The target was a bacterial DUF2267 domain-containing protein: MAMHVAAFEKTIEKSNAWIRELMQDLEWNDPQRAYRALRVVLHALRDHLPLGETAQLGAQLPMLLRGLYFEGWRPADRLAKERHEADFLLRVAEYFDNDSELETVGDLSRMVSAVFRILSRHVSRGEIADIVHLLPRELREYWA

The starting antibody Fv, numbered sequentially along each chain, was: VH: EVQLVQSGPELKKPGASVKVSCKASGYTSTLHILNWVRQAPGQGLEWMGWIWVAMAKPTYADDFKGRFVFSLDTSVSTAYLQISSLKAEDTAVYYCERNHGTDNWGQGTLVTVSS VL: DIQVTQSPSSLSASVGDRVTITCITSTDDEVRVNWYQQKPGKVPKLLISGDNSLQPGVPSRFSGSGSGTDFTLTISSLQPEDVATYYCLQKYQGLSTFGQGTKVEIK

Co-folded model of the target and the binder:
Amino acid sequence: MAMHVAAFEKTIEKSNAWIRELMQDLEWNDPQRAYRALRVVLHALRDHLPLGETAQLGAQLPMLLRGLYFEGWRPADRLAKERHEADFLLRVAEYFDNDSELETVGDLSRMVSAVFRILSRHVSRGEIADIVHLLPRELREYWA
Amino acid sequence: EVQLVQSGPELKKPGASVKVSCKASGYTSTLHILNWVRQAPGQGLEWMGWIWVAMAKPTYADDFKGRFVFSLDTSVSTAYLQISSLKAEDTAVYYCERNHGTDNWGQGTLVTVSS
Amino acid sequence: DIQVTQSPSSLSASVGDRVTITCITSTDDEVRVNWYQQKPGKVPKLLISGDNSLQPGVPSRFSGSGSGTDFTLTISSLQPEDVATYYCLQKYQGLSTFGQGTKVEIK
């Protein structure tokens, strides 16, 4: 008997919809590139939030993206000692070190802001407000 | 075309300091990472760390925290590796490597530390 | 601590042989592996980037693959100019670690 779990199919559809939205916002045509952007920004965000807020954000993600968001998470090791904009962007920049189309800090900032906009469309306003309050001041502007 | 040109070989005594330069040319991007890699004679490659040029932010591998300092002079497009309190085991070829879209290596700088 | 195990440390093979070099990473999450070639007396050269992309000018006989913690560089048909030492570089969360290297020689 062929087995199809509707919840698995649905979370794939929702996750792909987020990827398509990100591609559209960034005017990118490579879904793997958009996936990498979503992944690294979600992981950087996860590691810059207190444990409770990390969990609360995760609860509002599509099931597959929630799994992605928590993958490799080590709370004791990943609380950033340095919580400035530069530390956040550096993690993203290192992950994209082979991407020749990202040429400036501004390019990185636009990519991060696009991911934050996707989150703002799908995550409750109350949760977004909590996250914005907890981030370094310079990163708060990315949510505007 | 991107080029990384390093300073020439150095012969130093234990306890001295050395400053290796790596001058970059031929690129228009400011978003790049400059790695420092060491190779002792007859040995393998060792990643020492990197500096994110856009914000002059260094990161060091655990074994290179302390006596090793990465810095930049953006006015002349040059990165520096400074090693203080030189030891005989610091004898090696030191490479700078740019990693942004393409991979570019400096020619290497031999630092010899002997009494 | 991020540790990388590369094997074998050396090998000797005939022209035309298939050569396989393995790199075992310390984690399977967000890890990327680059492969480098260093010919005697030369600076290192990137062959394969972390997305298994072949760098420009690298012959198609070189390929990279990986699953979980196991990453492999394959030379499908060894040529005399492939005599070199090969290194994997594990990249994980802003830190990198070279494997100890694999010296490839012709019999």
């Amino acid at each position: 008997m062929a087995m199809h779990v509707a919840a698995f199919e649905k979370t794939i559809e929702k996750s792909n919809a987020w990827i398509r939205e990100l591609m559209q916002d960034l005017e990118w045509n490579d879904p793997q590139r958009a996936y990498r952007a979503l992944r690294v920004v979600l992981h950087a965000l996860r590691d810059h939030l207190p444990l409770g807020e990390t969990a609360q954000l995760g609860a509002q993600l599509p099931m597959l993206l929630r799994g992605l968001y928590f993958e490799g998470w080590r709370p004791a090791d990943r609380l950033a000692k340095e919580r400035h904009e530069a530390d956040f962007l550096l993690r993203v920049a290192e992950y994209f070190d082979n991407d020749s189309e990202l040429e400036t800090v501004g390019d990185l900032s636009r990519m991060v802001s696009a991911v934050f906009r996707i989150l703002s469309r799908h995550v409750s306003r109350g949760e977004i407000a909590d996250i914005v309050h907890l981030l370094p001041r310079e990163l708060r502007e990315y949510w505007a | 075309e991107v080029q990384l040109v390093q300073s020439g070989p150095e012969l130093k005594k234990p306890g001295a300091s050395v400053k290796v330069s790596c001058k970059a040319s031929g690129y228009t991007s400011t978003l790049h990472i400059l790695n420092w890699v060491r190779q002792a004679p007859g040995q393998g490659l060792e990643w020492m760390g990197w500096i994110w040029v856009a914000m002059a932010k260094p990161t060091y591998a655990d074994d290179f925290k302390g006596r090793f300092v990465f810095s930049l002079d953006t006015s002349v497009s040059t990165a520096y590796l400074q090693i203080s309190s030189l030891k005989a085991e610091d004898t090696a070829v030191y490479y700078c490597e740019r990693n942004h879209g393409t991979d570019n290596w400096g020619q290497g700088t031999l630092v010899t530390v002997s009494s | 601590d991020i540790q990388v195990t590369q094997s074998p440390s050396s090998l000797s093979a005939s022209v035309g042989d298939r050569v396989t070099i393995t790199c075992i990473t310390s984690t399977d999450d967000e890890v990327r592996v680059n492969w480098y070639q260093q010919k005697p007396g030369k600076v290192p050269k990137l062959l394969i980037s972390g997305d298994n992309s072949l760098q420009p000018g690298v012959p198609s006989r070189f390929s990279g693959s990986g699953s979980g913690t196991d990453f492999t560089l394959t030379i499908s048909s060894l040529q005399p100019e492939d005599v070199a030492t090969y290194y994997c570089l594990q990249k994980y969360q802003g830190l990198s670690t070279f494997g100890q290297g694999t010296k490839v020689e012709i019999k």

Every structure and binding outcome here was computed, not measured.

## Design 1: light-chain 29

We begin with D to H at light-chain position 29, in CDR-L1. Predicted engagement of the target persisted about unchanged. Histidine kept the contact with target G72 and removed a like-charge approach to target E71, but light-chain Y92 lost its hydrogen bond to target R74. Perhaps these effects cancelled. The starting design remained the running best.

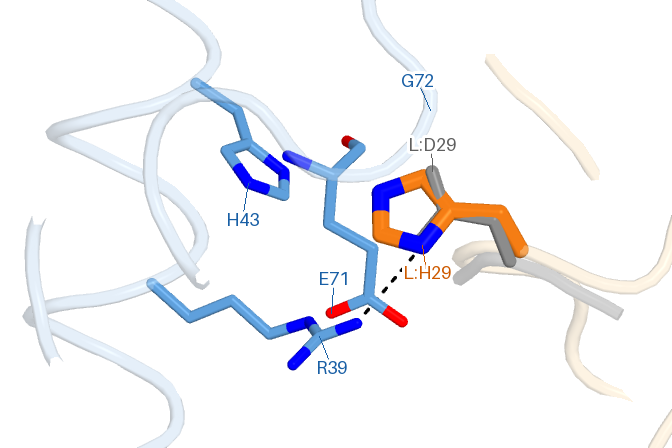
Light-chain D to H at position 29, with the old side chain gray, the new one orange, and target R39, H43, E71 and G72 blue. Throughout, dashed lines are the polar contacts of just the one model drawn; some don't hold up in repeat predictions, and the text doesn't count them.

## Design 2: heavy-chain 100 and 101

Next came H to R at heavy-chain position 100 and G to E at 101, in CDR-H3: a probable impairment, by prediction. The originals had hydrogen-bonded to the backbone of target L102 and D97, respectively. The variant could not be placed reliably, so we can only suspect that glutamate was unwelcome beside this acidic loop. Neither edit stayed.

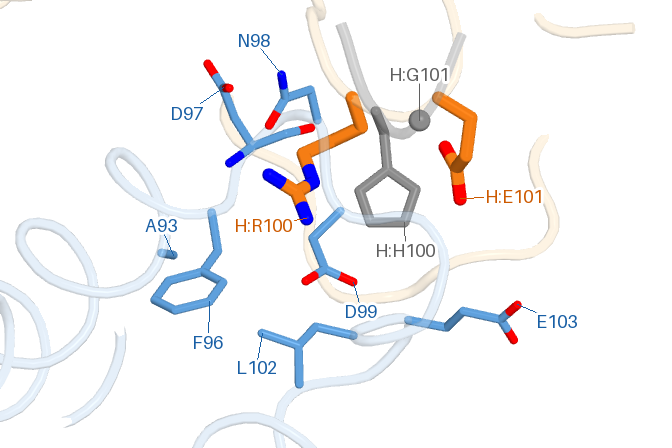
Heavy-chain H to R at position 100 and G to E at 101, near target D97 and L102.

## Design 3: heavy-chain 54, light-chain 94

A to G at heavy-chain position 54, with G to E at light-chain position 94, seemed to diminish predicted affinity. The originals, in CDR-H2 and CDR-L3, had only grazed target V105 and E94, respectively. Repulsion between glutamates was plausible, but no dependable pose emerged. Both edits were dropped.

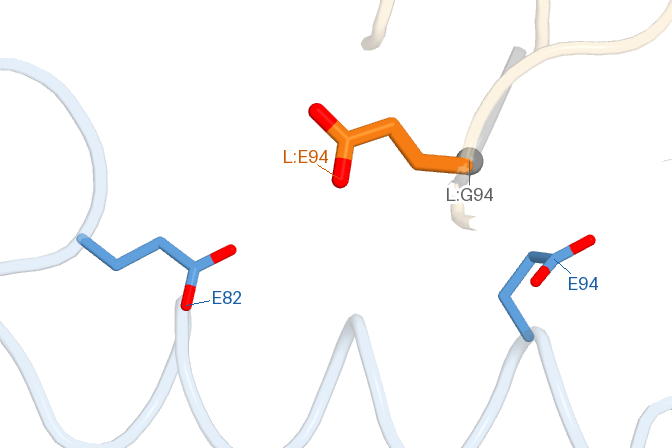
Light-chain G to E at position 94, with target E82 and E94.

## Design 4: light-chain 32 and 92

With R to E at light-chain position 32 and Y to H at 92, predicted engagement waned. In CDR-L1, arginine had formed a salt bridge with target D97, touched Y95 and hydrogen-bonded to the E94 backbone. In CDR-L3, tyrosine had bonded to target R74. Reversing a charge beside D97 may have hurt, though the pose was uncertain and neither edit was isolated. Both were discarded.

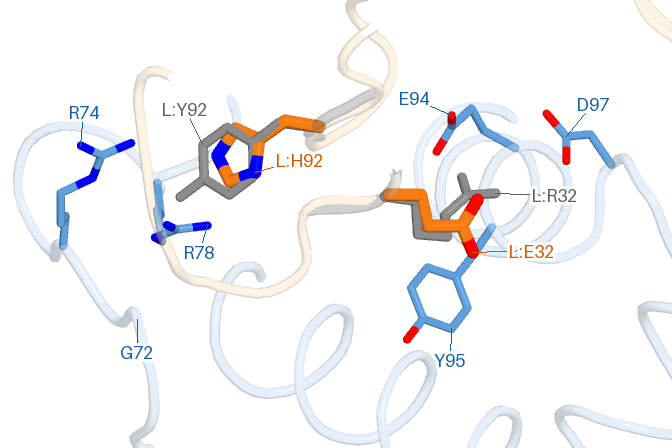
Light-chain R to E at position 32 and Y to H at 92, overlaid on the earlier pose near target R74 and D97.

## Design 5: heavy-chain 31, light-chain 91

L to G at heavy-chain position 31 and K to G at light-chain position 91 together made a probable impairment. The CDR-H1 leucine had nestled against target L102, E103, T104 and L108, while the CDR-L3 lysine had paired with target D97. Glycine can supply neither bulk nor charge. No trustworthy pose resulted, and the running best stood.

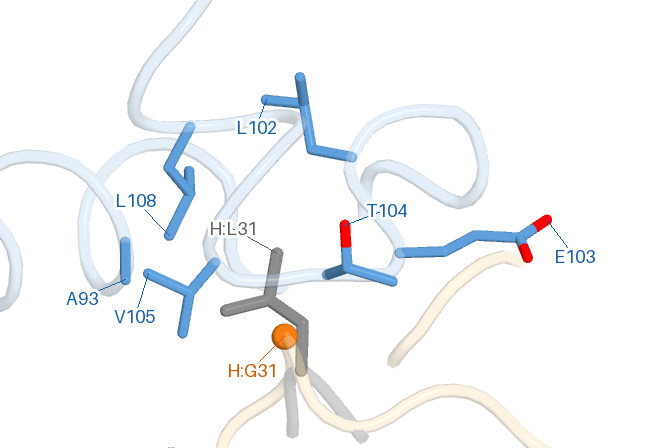
Heavy-chain L to G at position 31, beside target L102, E103, T104 and L108.

## Design 6: heavy-chain 52 and 99

W to F at heavy-chain position 52, with N to D at 99, seemed to lower predicted affinity. The CDR-H2 tryptophan had covered target L89, L90, V105 and L108; the CDR-H3 asparagine had brushed target D97 and N98. Either the smaller ring or the added acid could have been responsible, and the pose was too doubtful to help. The pair was rejected.

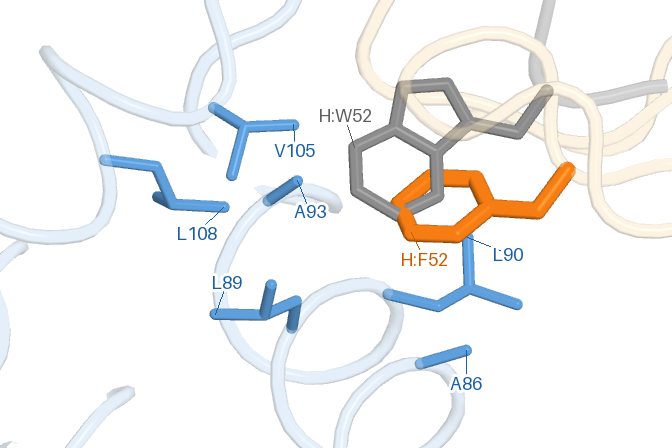
Heavy-chain W to F at position 52, near target L89, L90, V105 and L108.

## Design 7: light-chain 32

With R to F at light-chain position 32 alone, predicted engagement waned. Phenylalanine might suit target Y95, but it cannot reproduce arginine's salt bridge to D97 or side-chain hydrogen bonding. The variant's placement was unresolved, and arginine stayed.

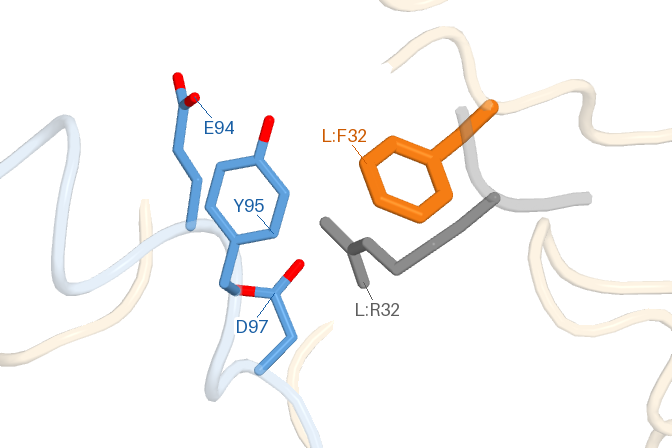
Light-chain R to F at position 32, beside target E94, Y95 and D97.

## Design 8: light-chain 32

R to S at light-chain position 32 was a probable impairment. Serine is polar, but short and uncharged. Although the pose was again unreliable, this result and phenylalanine's suggested that the acidic patch favored a long, positive side chain. Arginine was retained.

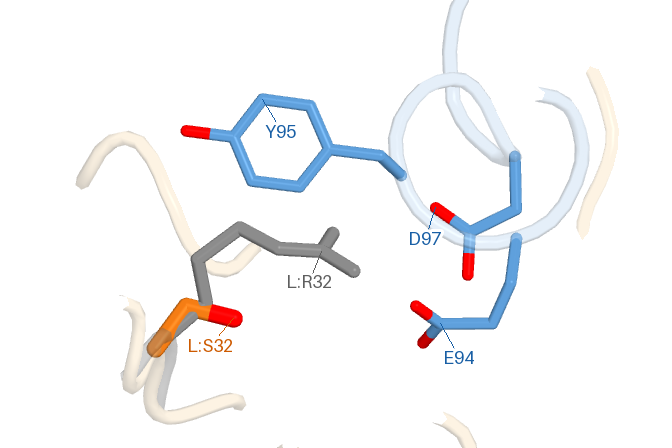
Light-chain R to S at position 32, overlaid on the earlier pose near target E94, Y95 and D97.

## Design 9: heavy-chain 55

M to R at heavy-chain position 55, in CDR-H2, seemed to enhance predicted affinity. Methionine had touched target A86. Arginine kept that contact, reached V105 and formed a salt bridge with E85 on the target's helix, a likely source of the gain. Heavy-chain W52 let go of target V105, while light-chain E30 and K91 gained salt bridges to target R46 and E94, respectively. This became the running best.

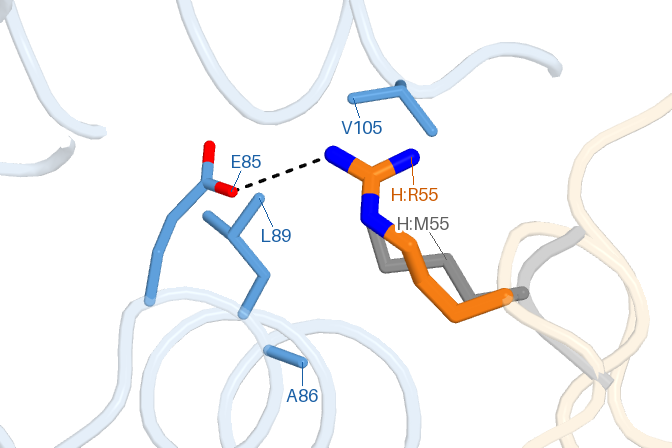
Heavy-chain M to R at position 55, near target E85, A86 and V105.

## Design 10: heavy-chain 52

With W to F at heavy-chain position 52, now alone, predicted engagement intensified. Both rings lay against target L89, L90 and A93, so the local contacts offered little explanation. The smaller ring may have let neighbors settle: heavy-chain I33 reached target L90, and heavy-chain K57 paired with target E82. The earlier setback with this edit could have reflected its partner edit or the different background. Phenylalanine was carried forward.

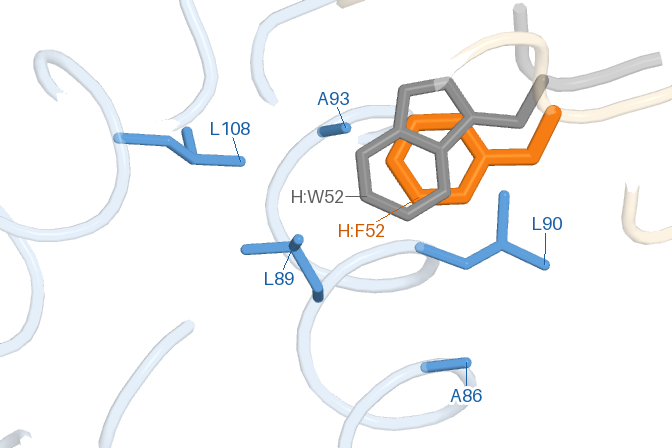
Heavy-chain W to F at position 52, against target L89, L90 and A93.

## Design 11: heavy-chain 30 and 101

T to D at heavy-chain position 30, with G to L at 101, was a probable impairment. In CDR-H1, threonine had skimmed target E103 and V105; aspartate touched T104 and V105 and bonded to the V105 backbone. Leucine preserved the backbone bond to target D97 and added contacts with N98, D99 and S100. These gains did not explain the outcome, though an acid near E103 or a greasy group against a polar loop could be costly. Neither edit stayed.

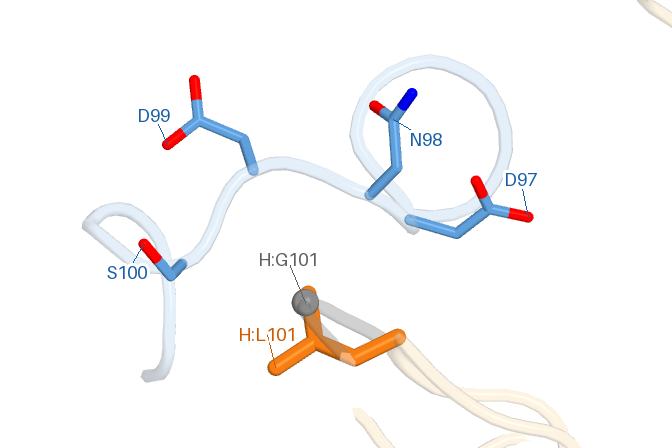
Heavy-chain G to L at position 101, beside target D97, N98, D99 and S100.

## Design 12: heavy-chain 100, light-chain 94

H to K at heavy-chain position 100, with G to L at light-chain position 94, seemed to enhance predicted affinity. Histidine had bonded to the target's backbone at L102; lysine also reached it at F96 and D99, as suits an amine among carbonyls. Leucine rested against target L90 and E94, where glycine had made no lasting contact. Either could have helped, and both joined the running best.

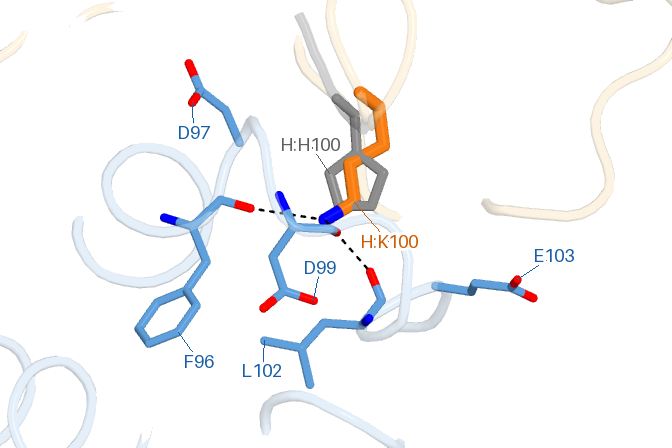
Heavy-chain H to K at position 100, near target F96, D99 and L102.

## Design 13: heavy-chain 52, light-chain 49

With F to E at heavy-chain position 52 and S to D at light-chain framework position 49, predicted engagement waned sharply. Glutamate held target L90 but lost L89 and A93. Aspartate hydrogen-bonded to target N98, which serine had only grazed. The pose shifted, and heavy-chain L31 lost target A93 and L102. Charge on a hydrophobic patch was a likely culprit, though not tested alone. Both edits were dropped.

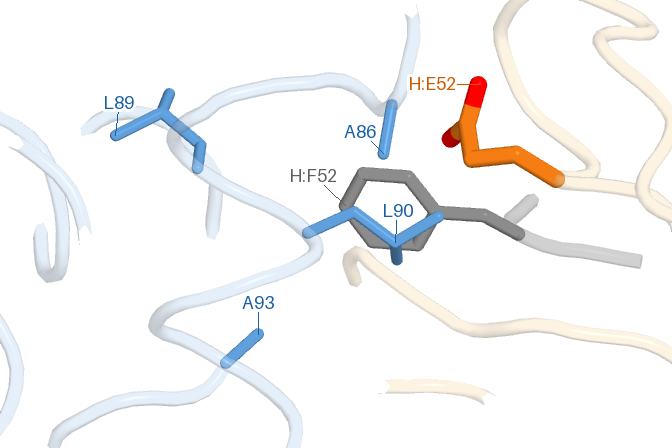
Heavy-chain F to E at position 52, near target L89, L90 and A93.

## Design 14: heavy-chain 31 and 52

L to I at heavy-chain position 31, with F to L at 52, was a probable impairment. Isoleucine traded target A93 for V105 and made a backbone bond with E103. Leucine at 52 kept target L89 and L90 but also lost A93, which heavy-chain I33 picked up. Both swaps preserved hydrophobicity, so shape presumably mattered. The running best stood.

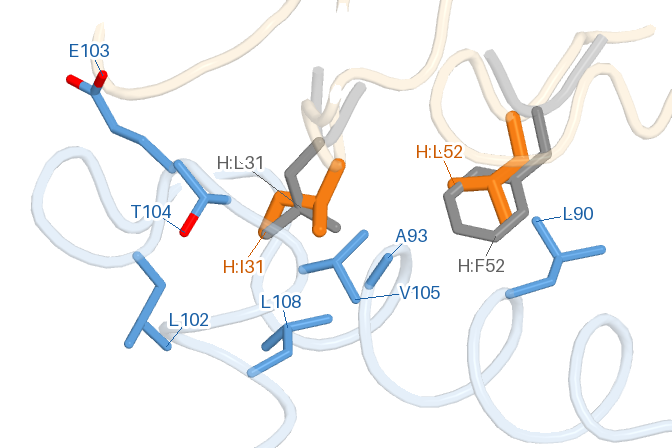
Heavy-chain L to I at position 31 and F to L at 52, around target L90, A93 and V105.

## Design 15: heavy-chain 57 and 101

K to Y at heavy-chain position 57, with G to K at 101, seemed to enhance predicted affinity. In CDR-H2, a salt bridge to target D87 gave way to a ring spread across H84, A86, D87 and L90. The new lysine kept the backbone bond to target D97 and may have complemented that acidic loop, though it formed no salt bridge. The credit could not be divided, and both edits were kept.

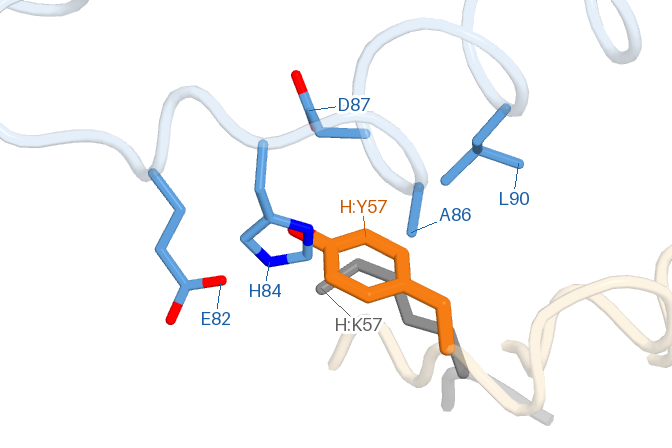
Heavy-chain K to Y at position 57, against target H84, A86, D87 and L90.

## Design 16: light-chain 32

With R to Y at light-chain position 32, predicted engagement waned. Arginine had by now paired with target E94. Tyrosine leaned on target Y95 instead, and light-chain K91 lost its salt bridge to target D97. Again, positive charge appeared to matter here, and arginine stayed.

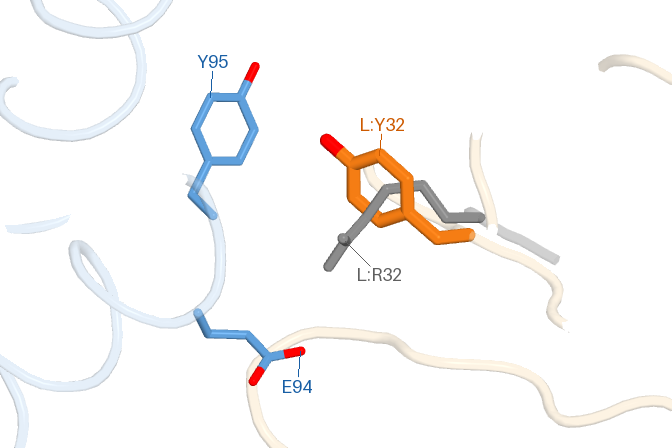
Light-chain R to Y at position 32, beside target E94 and Y95.

## What the target favored

Design 15 was the overall best, predicted to bind far better than the start, with moderate confidence in its interface. It carried heavy-chain F52, R55, Y57, K100 and K101, and light-chain L94.

Its sequence was: VH: EVQLVQSGPELKKPGASVKVSCKASGYTSTLHILNWVRQAPGQGLEWMGWIFVARAYPTYADDFKGRFVFSLDTSVSTAYLQISSLKAEDTAVYYCERNKKTDNWGQGTLVTVSS VL: DIQVTQSPSSLSASVGDRVTITCITSTDDEVRVNWYQQKPGKVPKLLISGDNSLQPGVPSRFSGSGSGTDFTLTISSLQPEDVATYYCLQKYQLLSTFGQGTKVEIK

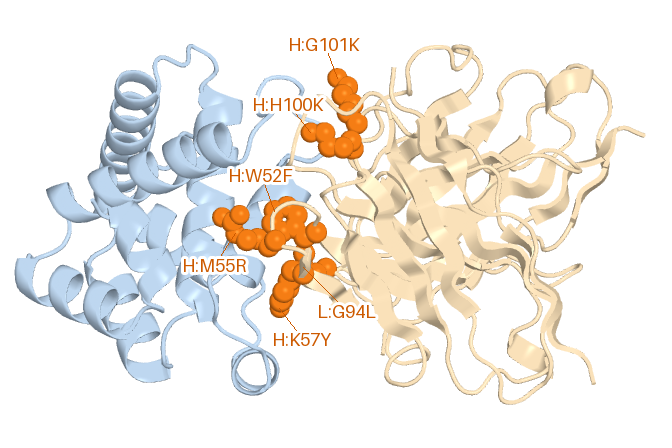
The final complex, with the target pale blue, the binder pale orange and the changed side chains as orange spheres.

The predictions favored hydrophobic cover for the target's helix around L89, L90 and A93: phenylalanine at heavy-chain 52, supported by heavy-chain I33, W50 and Y57 and light-chain L94. Heavy-chain L31 covered the neighboring target stretch from L102 to V105, along with L108.

Around that core, they favored long, positive side chains: heavy-chain R55 for target E85, light-chain R32 for E94, and light-chain K91 for E94 and D97. Lysines at heavy-chain 100 and 101 were less certain, since each arrived with another edit and K100's hydrogen bonds did not persist in the final model.

Above all, the predictions argued against replacing light-chain R32. More tentatively, because those edits came in pairs, they disfavored stripping heavy-chain L31 and light-chain K91 to glycine, losing the aromatic ring at heavy-chain 52, and adding acids against this already acidic surface.